The target was a bacterial DUF5615 domain-containing protein.

Target sequence: MKLLLDQNLSHKLIAILESEYPGSRHVRDLQLSRADDDTVWDFAAKNGFAIVSKDADFLNRSLLKWHPPKVIQLCLGNCTTSRIREVLLKERDAIDDFFSRPEESVLILE

Starting minibinder: DDDDERFIKRVKELLRQVVKSEAAKLKAEGFSDDEIEKIVSKMKERAPEVIESVKKRLEERNQQ

Co-folded model of the target and the binder:
């Protein structure tokens, strides 16, 4: 279970999340920061990532194409990196369960 | 429980805005009304499934 963090999330989250979400990457670390959303979507699908994002561009794609990849939609408003970390660690069990449910394409976290 | 209702309302509004935004984007790109409705109809069918998954997860949490 590995996460691909969208460019609107701090790349510093990767170091914090390593023990809970091993193999997780940020789009910056893959030279995808300037890639369009379709390229990021296809990369995540091919490489077994779930996309984590706080804007709606991947939620849009999830409704159109469905998984893969799965999408974790953050619904936090204006938030700090510390808040995002808190949510991803707190919701670890819900995220595990989400990955085990083939009928679900998007998990919305607040 | 009031927090759960507010969250569900935010999710519904988010999904409604995503569908509306996609329709507007397709129209600006020159898609026909028939093509737009076909695409948006799929999103409208799937959005309730997302809402139900949110409700189910809140119910599971409230039973713990």
């Amino acid at each position: 279970m590995k996460l691909l963090l969208d460019q609107n999330l701090s790349h510093k989250l990767i170091a914090i999340l390593e023990s809970e979400y091993p193999g997780s990457r940020h789009v910056r670390d893959l030279q995808l920061s300037r890639a369009d959303d379709d390229t990021v979507w296809d990369f995540a699908a091919k490489n077994g990532f779930a996309i984590v994002s706080k804007d709606a561009d991947f939620l849009n794609r999830s409704l159109l194409k469905w998984h893969p990849p799965k999408v974790i939609q953050l619904c936090l408003g204006n938030c700090t990196t510390s808040r995002i970390r808190e949510v991803l660690l707190k919701e670890r069990d819900a995220i595990d369960d989400f990955f085990s449910r083939p009928e679900e394409s998007v998990l919305i976290l607040e | 429980d009031d927090d759960d209702e507010r969250f569900i309302k935010r999710v519904k509004e988010l999904l409604r805005q995503v569908v509306k935004s996609e329709a507007a984007k397709l129209k600006a790109e020159g898609f026909s009304d028939d093509e737009i409705e076909k695409i948006v109809s799929k999103m409208k069918e799937r959005a309730p499934e997302v809402i139900e998954s949110v409700k189910k997860r809140l119910e599971e949490r409230n039973q713990q």

Every structure and binding outcome described here was computed rather than measured.

What p.Arg10Lys + p.Lys56Arg produced in the starting binder was tighter predicted binding. On the binder's first helix, Lys10 kept the salt bridge to target Glu110 and also reached Cys75, hydrogen bonding to its backbone. On the second helix, Lys56 had sat beside the target's similarly charged Arg101. Arg56 still did, but added salt bridges to target Asp97 and Glu104. Either gain may have outweighed the loss of binder Glu60's bridge to Arg101. This design became the template for further mutations.

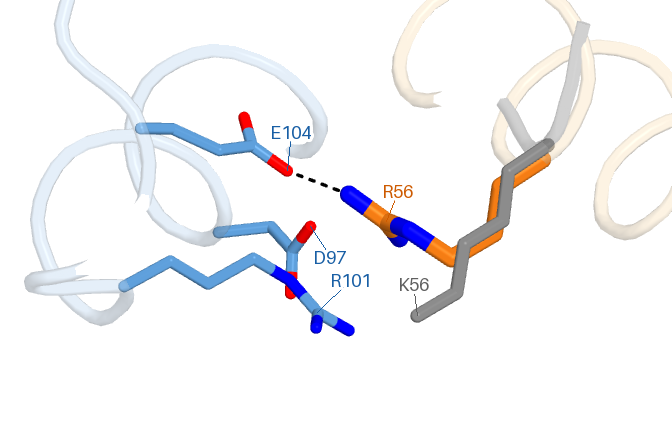
The p.Lys56Arg mutation, with the old side chain in gray, the new one in orange, and target Asp97, Arg101 and Glu104 in blue. Dashes in these pictures mark polar contacts in a single prediction; a bond that most other predictions lack is treated as absent in the text.

The set p.Val18Asn + p.Met43Asn + p.Arg46Trp + p.Ser53Tyr was predicted to strongly disfavor complex formation. No reliable binding arrangement emerged. In the template, binder Val18 and Met43 together covered target Leu59, Asn60, Leu63 and Leu64. Polar asparagines may have suited that largely oily patch poorly, though the new aromatic residues could also have interfered.

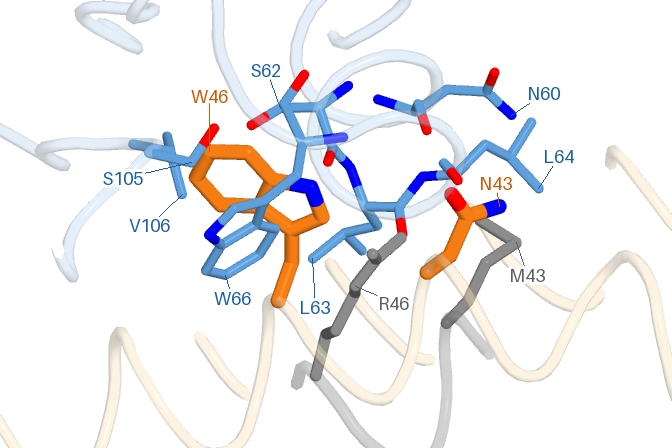
The p.Arg46Trp + p.Met43Asn mutations laid onto the template's pose, near target Asn60, Leu63, Leu64 and Trp66.

For p.Met43Val + p.Arg46Trp + p.Val50Tyr + p.Arg56Asp, the direction of modelled binding was sharply downward. The binder shifted, with Val43 reaching only target Leu63. Asp56 lost the salt bridges to target Asp97 and Glu104, as expected for an acid facing other acids. Binder Trp46 and Tyr50 found backbone hydrogen bonds at target Glu103 and Ile108, respectively, but these apparently could not compensate.

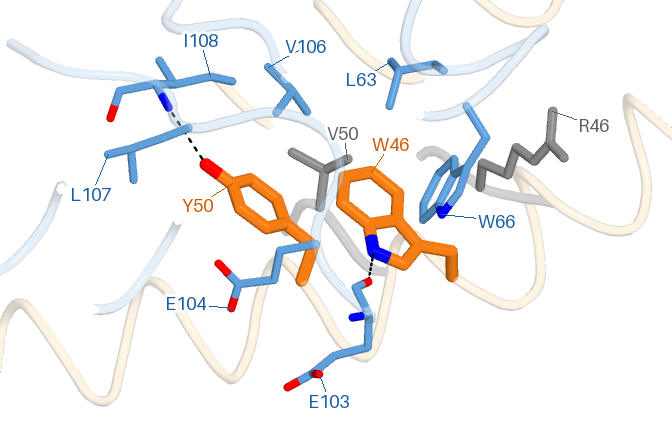
The p.Arg46Trp + p.Val50Tyr mutations with target Leu63, Trp66, Glu103, Val106 and Ile108.

What came of p.Arg46Asn + p.Ser53Ala was essentially unaltered predicted binding, and the template stayed. Binder Asn46 lost arginine's hydrogen bond to the target's Leu64 backbone, but kept the one to Leu63 and still lay against Trp66. Ala53 touched target Glu104 as serine had, suggesting that the hydroxyl was dispensable.

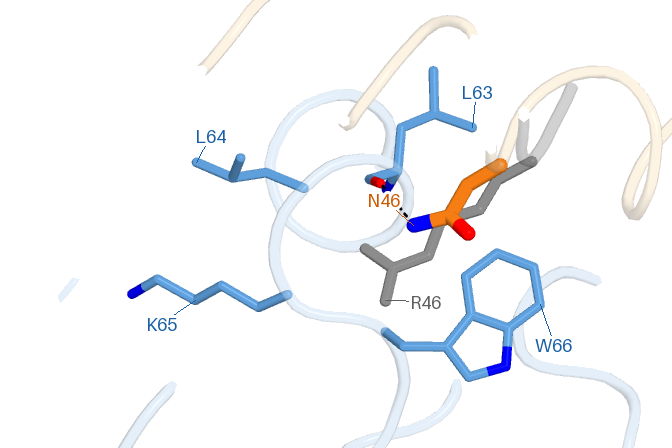
The p.Arg46Asn mutation beside target Leu63, Leu64 and Trp66.

According to the prediction, p.Phe7Tyr + p.Met43Ser disfavored complex formation. Binder Tyr7 exchanged phenylalanine's packing against target Ile108 for a hydrogen bond to its backbone. The short Ser43 retained target Leu63 but lost Asn60 and Leu64, and binder Lys10 lost its bond to Cys75. Reduced nonpolar coverage was a plausible cause.

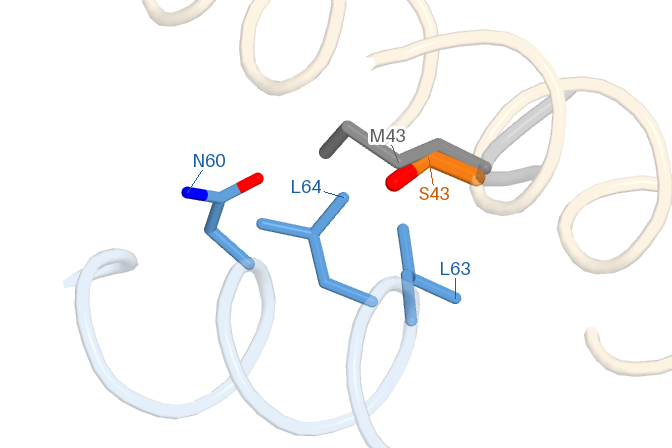
The p.Met43Ser mutation facing target Asn60, Leu63 and Leu64.

With p.Glu22Ser + p.Lys42Leu, computed binding moved in no clear direction, and neither mutation was kept. Binder Ser22 preserved the hydrogen bond to target Asn60 but let go of Leu64, which binder Ile39 now touched. Position 42 only grazed target Leu63 and Leu64 with either side chain, so the added hydrophobicity probably had little to work with.

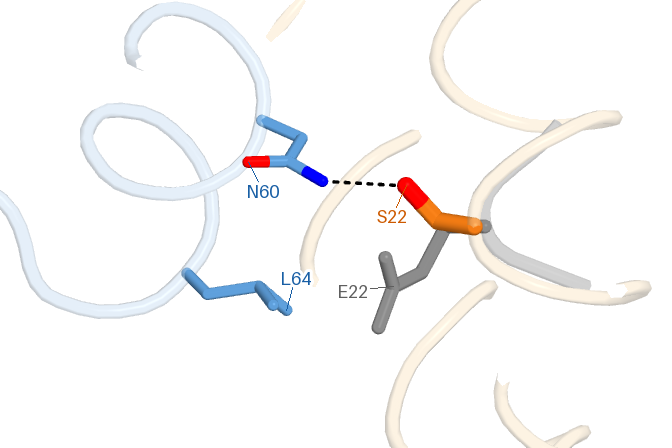
The p.Glu22Ser mutation with target Asn60 and Leu64.

The product of p.Lys10Arg + p.Met43Lys was weaker predicted binding. Binder Arg10 held the salt bridge to target Glu110 but gave up Cys75. Lys43 still lay along target Leu63 and Leu64 and even hydrogen bonded to Asn60. Placing a charge against those leucines may nevertheless have been costly, since charged groups prefer to stay surrounded by water.

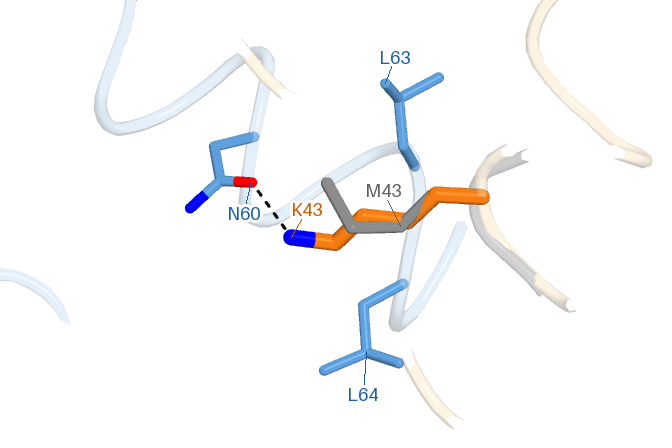
The p.Met43Lys mutation next to target Asn60, Leu63 and Leu64.

The design p.Arg46Asn + p.Glu49Lys + p.Val50Ile + p.Ser53Ala was expected to leave complex formation largely unaffected. Binder Ile50 kept valine's contacts with target Val106 and Ile108 and extended to Leu63 and Trp66. Lys49 also settled against Trp66, while Ala53 stayed on target Glu104 and Asn46 again lacked the bond to the Leu64 backbone. The extra packing brought no clear net benefit, so the template remained.

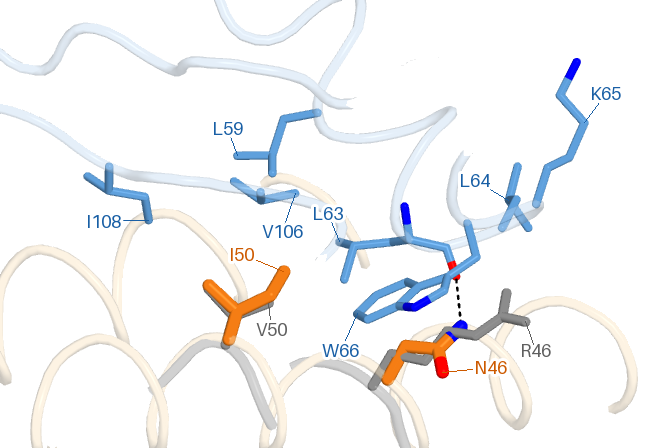
The p.Val50Ile + p.Arg46Asn mutations among target Leu63, Leu64, Trp66, Val106 and Ile108.

Under p.Lys10Leu + p.Lys42Trp + p.Met43Tyr + p.Arg57Lys, predicted affinity went steeply downward. The binder could not be placed with confidence, leaving only the old contacts as clues. Leucine could not reproduce Lys10's salt bridge to target Glu110. Binder Arg57 had bridged target Asp97 and Glu104 while resting on Phe98 and Leu107, a combination that lysine may have struggled to match. The rings at binder positions 42 and 43 might also have crowded the target's leucines.

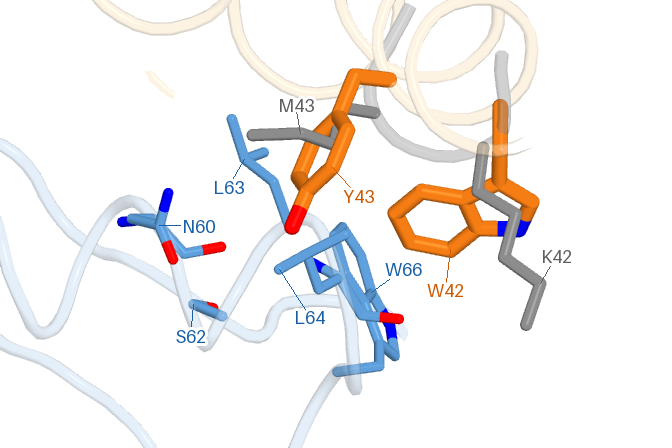
The p.Met43Tyr + p.Lys42Trp mutations overlaid on the template's pose, near target Asn60, Leu63 and Leu64.

What p.Lys10Arg + p.Glu49Ile + p.Glu60Trp + p.Arg61Tyr yielded was much the same modelled binding. Binder Ile49 met target Trp66, and Trp60 replaced an acid near target Asp97 with a ring against Asp93 and Ala94. Tyr61 traded a salt bridge to target Glu91 for a hydrogen bond and packing, while Arg10 lost Cys75. Gains and losses may have cancelled, and the design was not adopted.

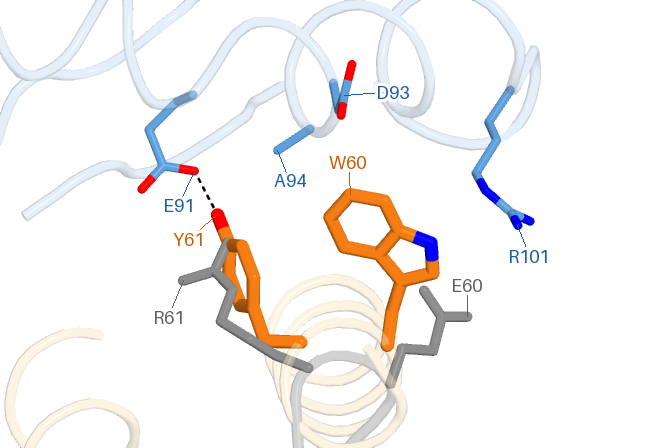
The p.Arg61Tyr + p.Glu60Trp mutations with target Glu91, Asp93, Ala94 and Arg101.

In the prediction, p.Leu15Phe + p.Glu22Tyr + p.Arg46Thr + p.Arg57Asn heavily disfavored complex formation. There was no trustworthy structure to inspect. A short, neutral asparagine could not supply binder Arg57's salt bridges, and threonine probably lacked Arg46's reach to the target backbone. Larger rings near target Leu59 and Asn60 were further suspects.

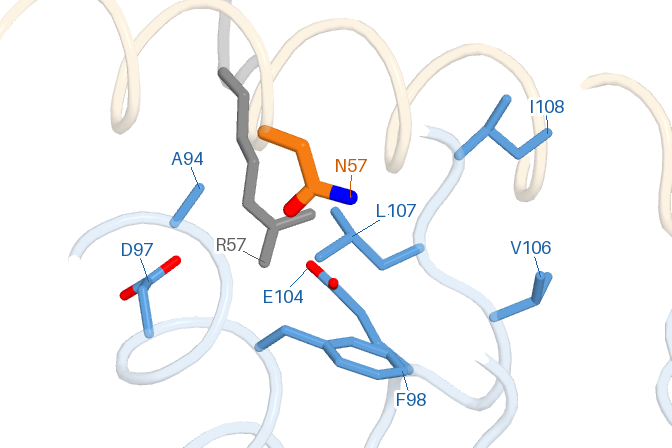
The p.Arg57Asn mutation placed on the template's pose, with target Asp97, Phe98, Glu104 and Leu107.

For p.Ser21Arg + p.Glu49Lys + p.Val50Ile + p.Ser53Ala, the direction of predicted binding was upward, and this design became the template. Binder Ile50 added target Trp66 to its contacts with Val106 and Ile108, and Ala53 stayed against Glu104. Binder Val18 gained target Leu63, while Met43 lost Asn60. Neither Arg21 nor Lys49 touched the target consistently.

Fuller hydrophobic packing may have helped, but the same mutations at 49, 50 and 53 had brought no gain alongside p.Arg46Asn. Keeping Arg46 or adding Arg21 could have made the difference, and the contacts did not settle which.

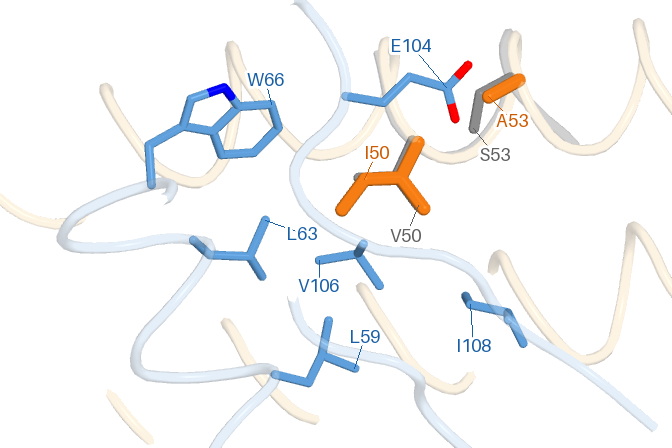
The p.Val50Ile + p.Ser53Ala mutations beside target Trp66, Glu104, Val106 and Ile108.

The result of p.Glu22Ile + p.Arg46Leu + p.Arg57Tyr + p.Arg61Phe was far weaker predicted binding than the new template's. No dependable pose was found. The replaced binder residues had provided hydrogen bonds to target Asn60, Leu63 and Leu64, and salt bridges to Glu91, Asp97 and Glu104. Greasier side chains were apparently no substitute for those polar links.

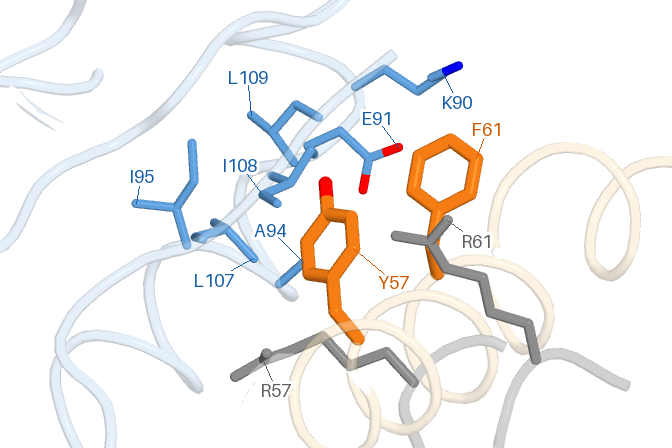
The p.Arg57Tyr + p.Arg61Phe mutations laid over the template's pose, near target Glu91, Ala94 and Leu107.

The pair p.Met43Trp + p.Ala47Glu was computed to work strongly against complex formation. Binder Trp43 kept target Leu63 and Leu64 and added a hydrogen bond to the Asn60 backbone, but binder Ile50 lost Trp66 and Ile108, and Glu22 lost Leu64. Glu47 found no lasting partner where alanine had skimmed target Leu63. The bulky ring, the unpaired charge or both may have disturbed the neighboring fit.

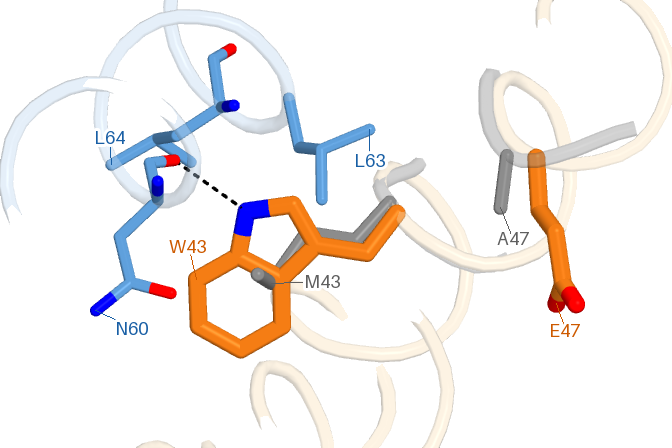
The p.Met43Trp + p.Ala47Glu mutations facing target Asn60, Leu63 and Leu64.

With p.Arg46Trp + p.Arg57Ile, expected affinity headed sharply downward. The binder took a different pose, in which Ile57 lay against target Gln73 and Cys75, without arginine's bridges to Asp97 and Glu104. Trp46 kept target Trp66 but left Leu63 and Leu64 for Glu104 and Val106. The new contacts seemed to reflect a binder that had lost its anchors.

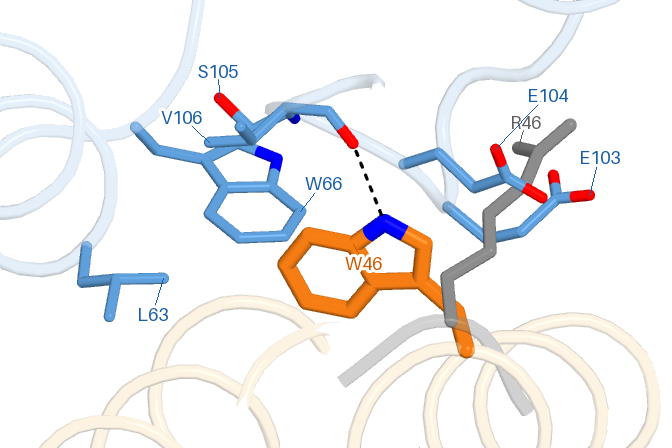
The p.Arg46Trp mutation, with the old binder laid onto the new pose, near target Trp66, Glu104 and Val106.

What p.Leu15Gln + p.Ile39Val gave was roughly unchanged predicted binding, so the template stood. Binder Gln15 lost leucine's contact with target Leu59, and position 39 remained at the fringe of target Leu64. Binder Leu14 picked up target Gln73, while Val18 lost Leu63. Leu15's contact therefore looked expendable in this setting.

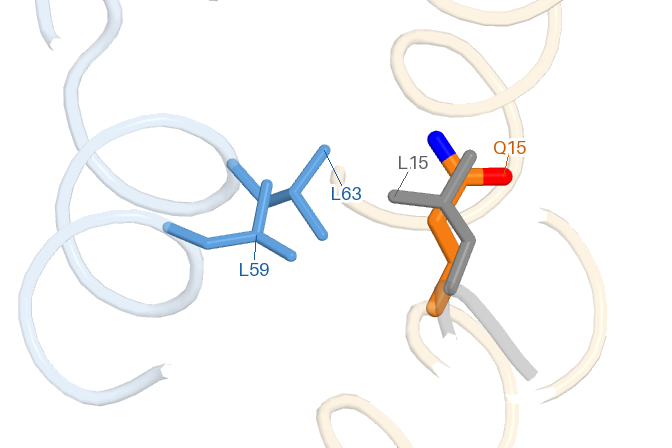
The p.Leu15Gln mutation with target Leu59 and Leu63.

The design p.Asp3Ala + p.Glu5Ile + p.Glu22Gln + p.Arg46Asn was predicted to leave complex formation about as it was, and was not kept. Binder positions 3 and 5 had no stable hold on the target before or after. Gln22 preserved the hydrogen bond to target Asn60, and Asn46 the one to the Leu63 backbone, which may explain why both could give up Leu64.

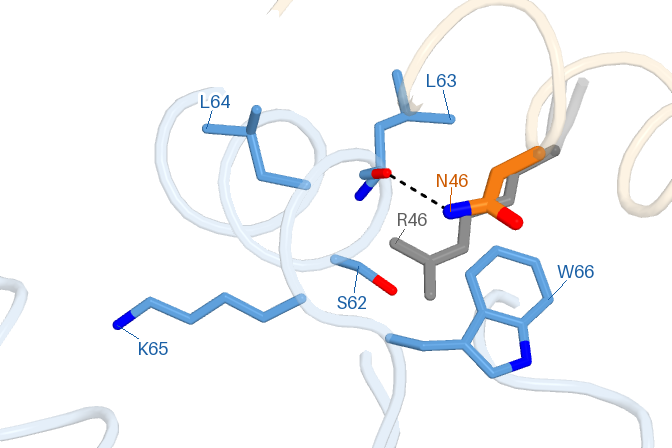
The p.Arg46Asn mutation alongside target Ser62, Leu63, Leu64 and Trp66.

The best design overall carried p.Arg10Lys + p.Ser21Arg + p.Glu49Lys + p.Val50Ile + p.Ser53Ala + p.Lys56Arg. It had a confidently modelled interface and better predicted binding than the starting binder.

Final sequence: DDDDERFIKKVKELLRQVVKREAAKLKAEGFSDDEIEKIVSKMKERAPKIIEAVKRRLEERNQQ

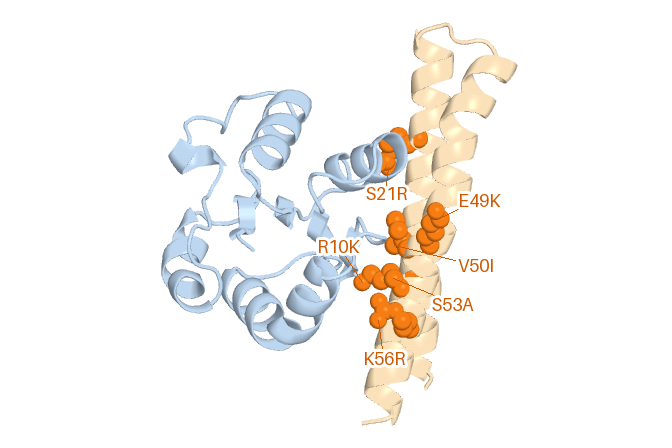
The whole final complex, with the target in pale blue, the binder in pale orange, and side chains that differ from the start as orange spheres.

Because no mutation was tried alone, the lessons for single positions are inferences. The predictions favored a nonpolar center, with binder Phe7, Val11, Leu14, Val18, Met43 and Ile50 covering target Leu59, Leu63, Leu64, Trp66, Val106 and Ile108. Flexible, uncharged methionine looked best at 43, since every design that replaced it fared worse, whether the substitute was smaller, charged or aromatic.

Around that center, the predictions favored arginines at binder positions 56 and 57 facing target Asp97 and Glu104, and a positive residue at 10 for Glu110, with lysine also reaching Cys75. Binder position 46 accepted arginine or asparagine, both donors to the target's Leu63 backbone, and position 22 accepted glutamate, glutamine or serine as a partner for Asn60. Binder positions 15, 49, 60 and 61 allowed some variety. The changes to avoid, on these predictions, were replacing Met43 or Arg57, putting tryptophan at 46, and introducing an acid at 47 or 56.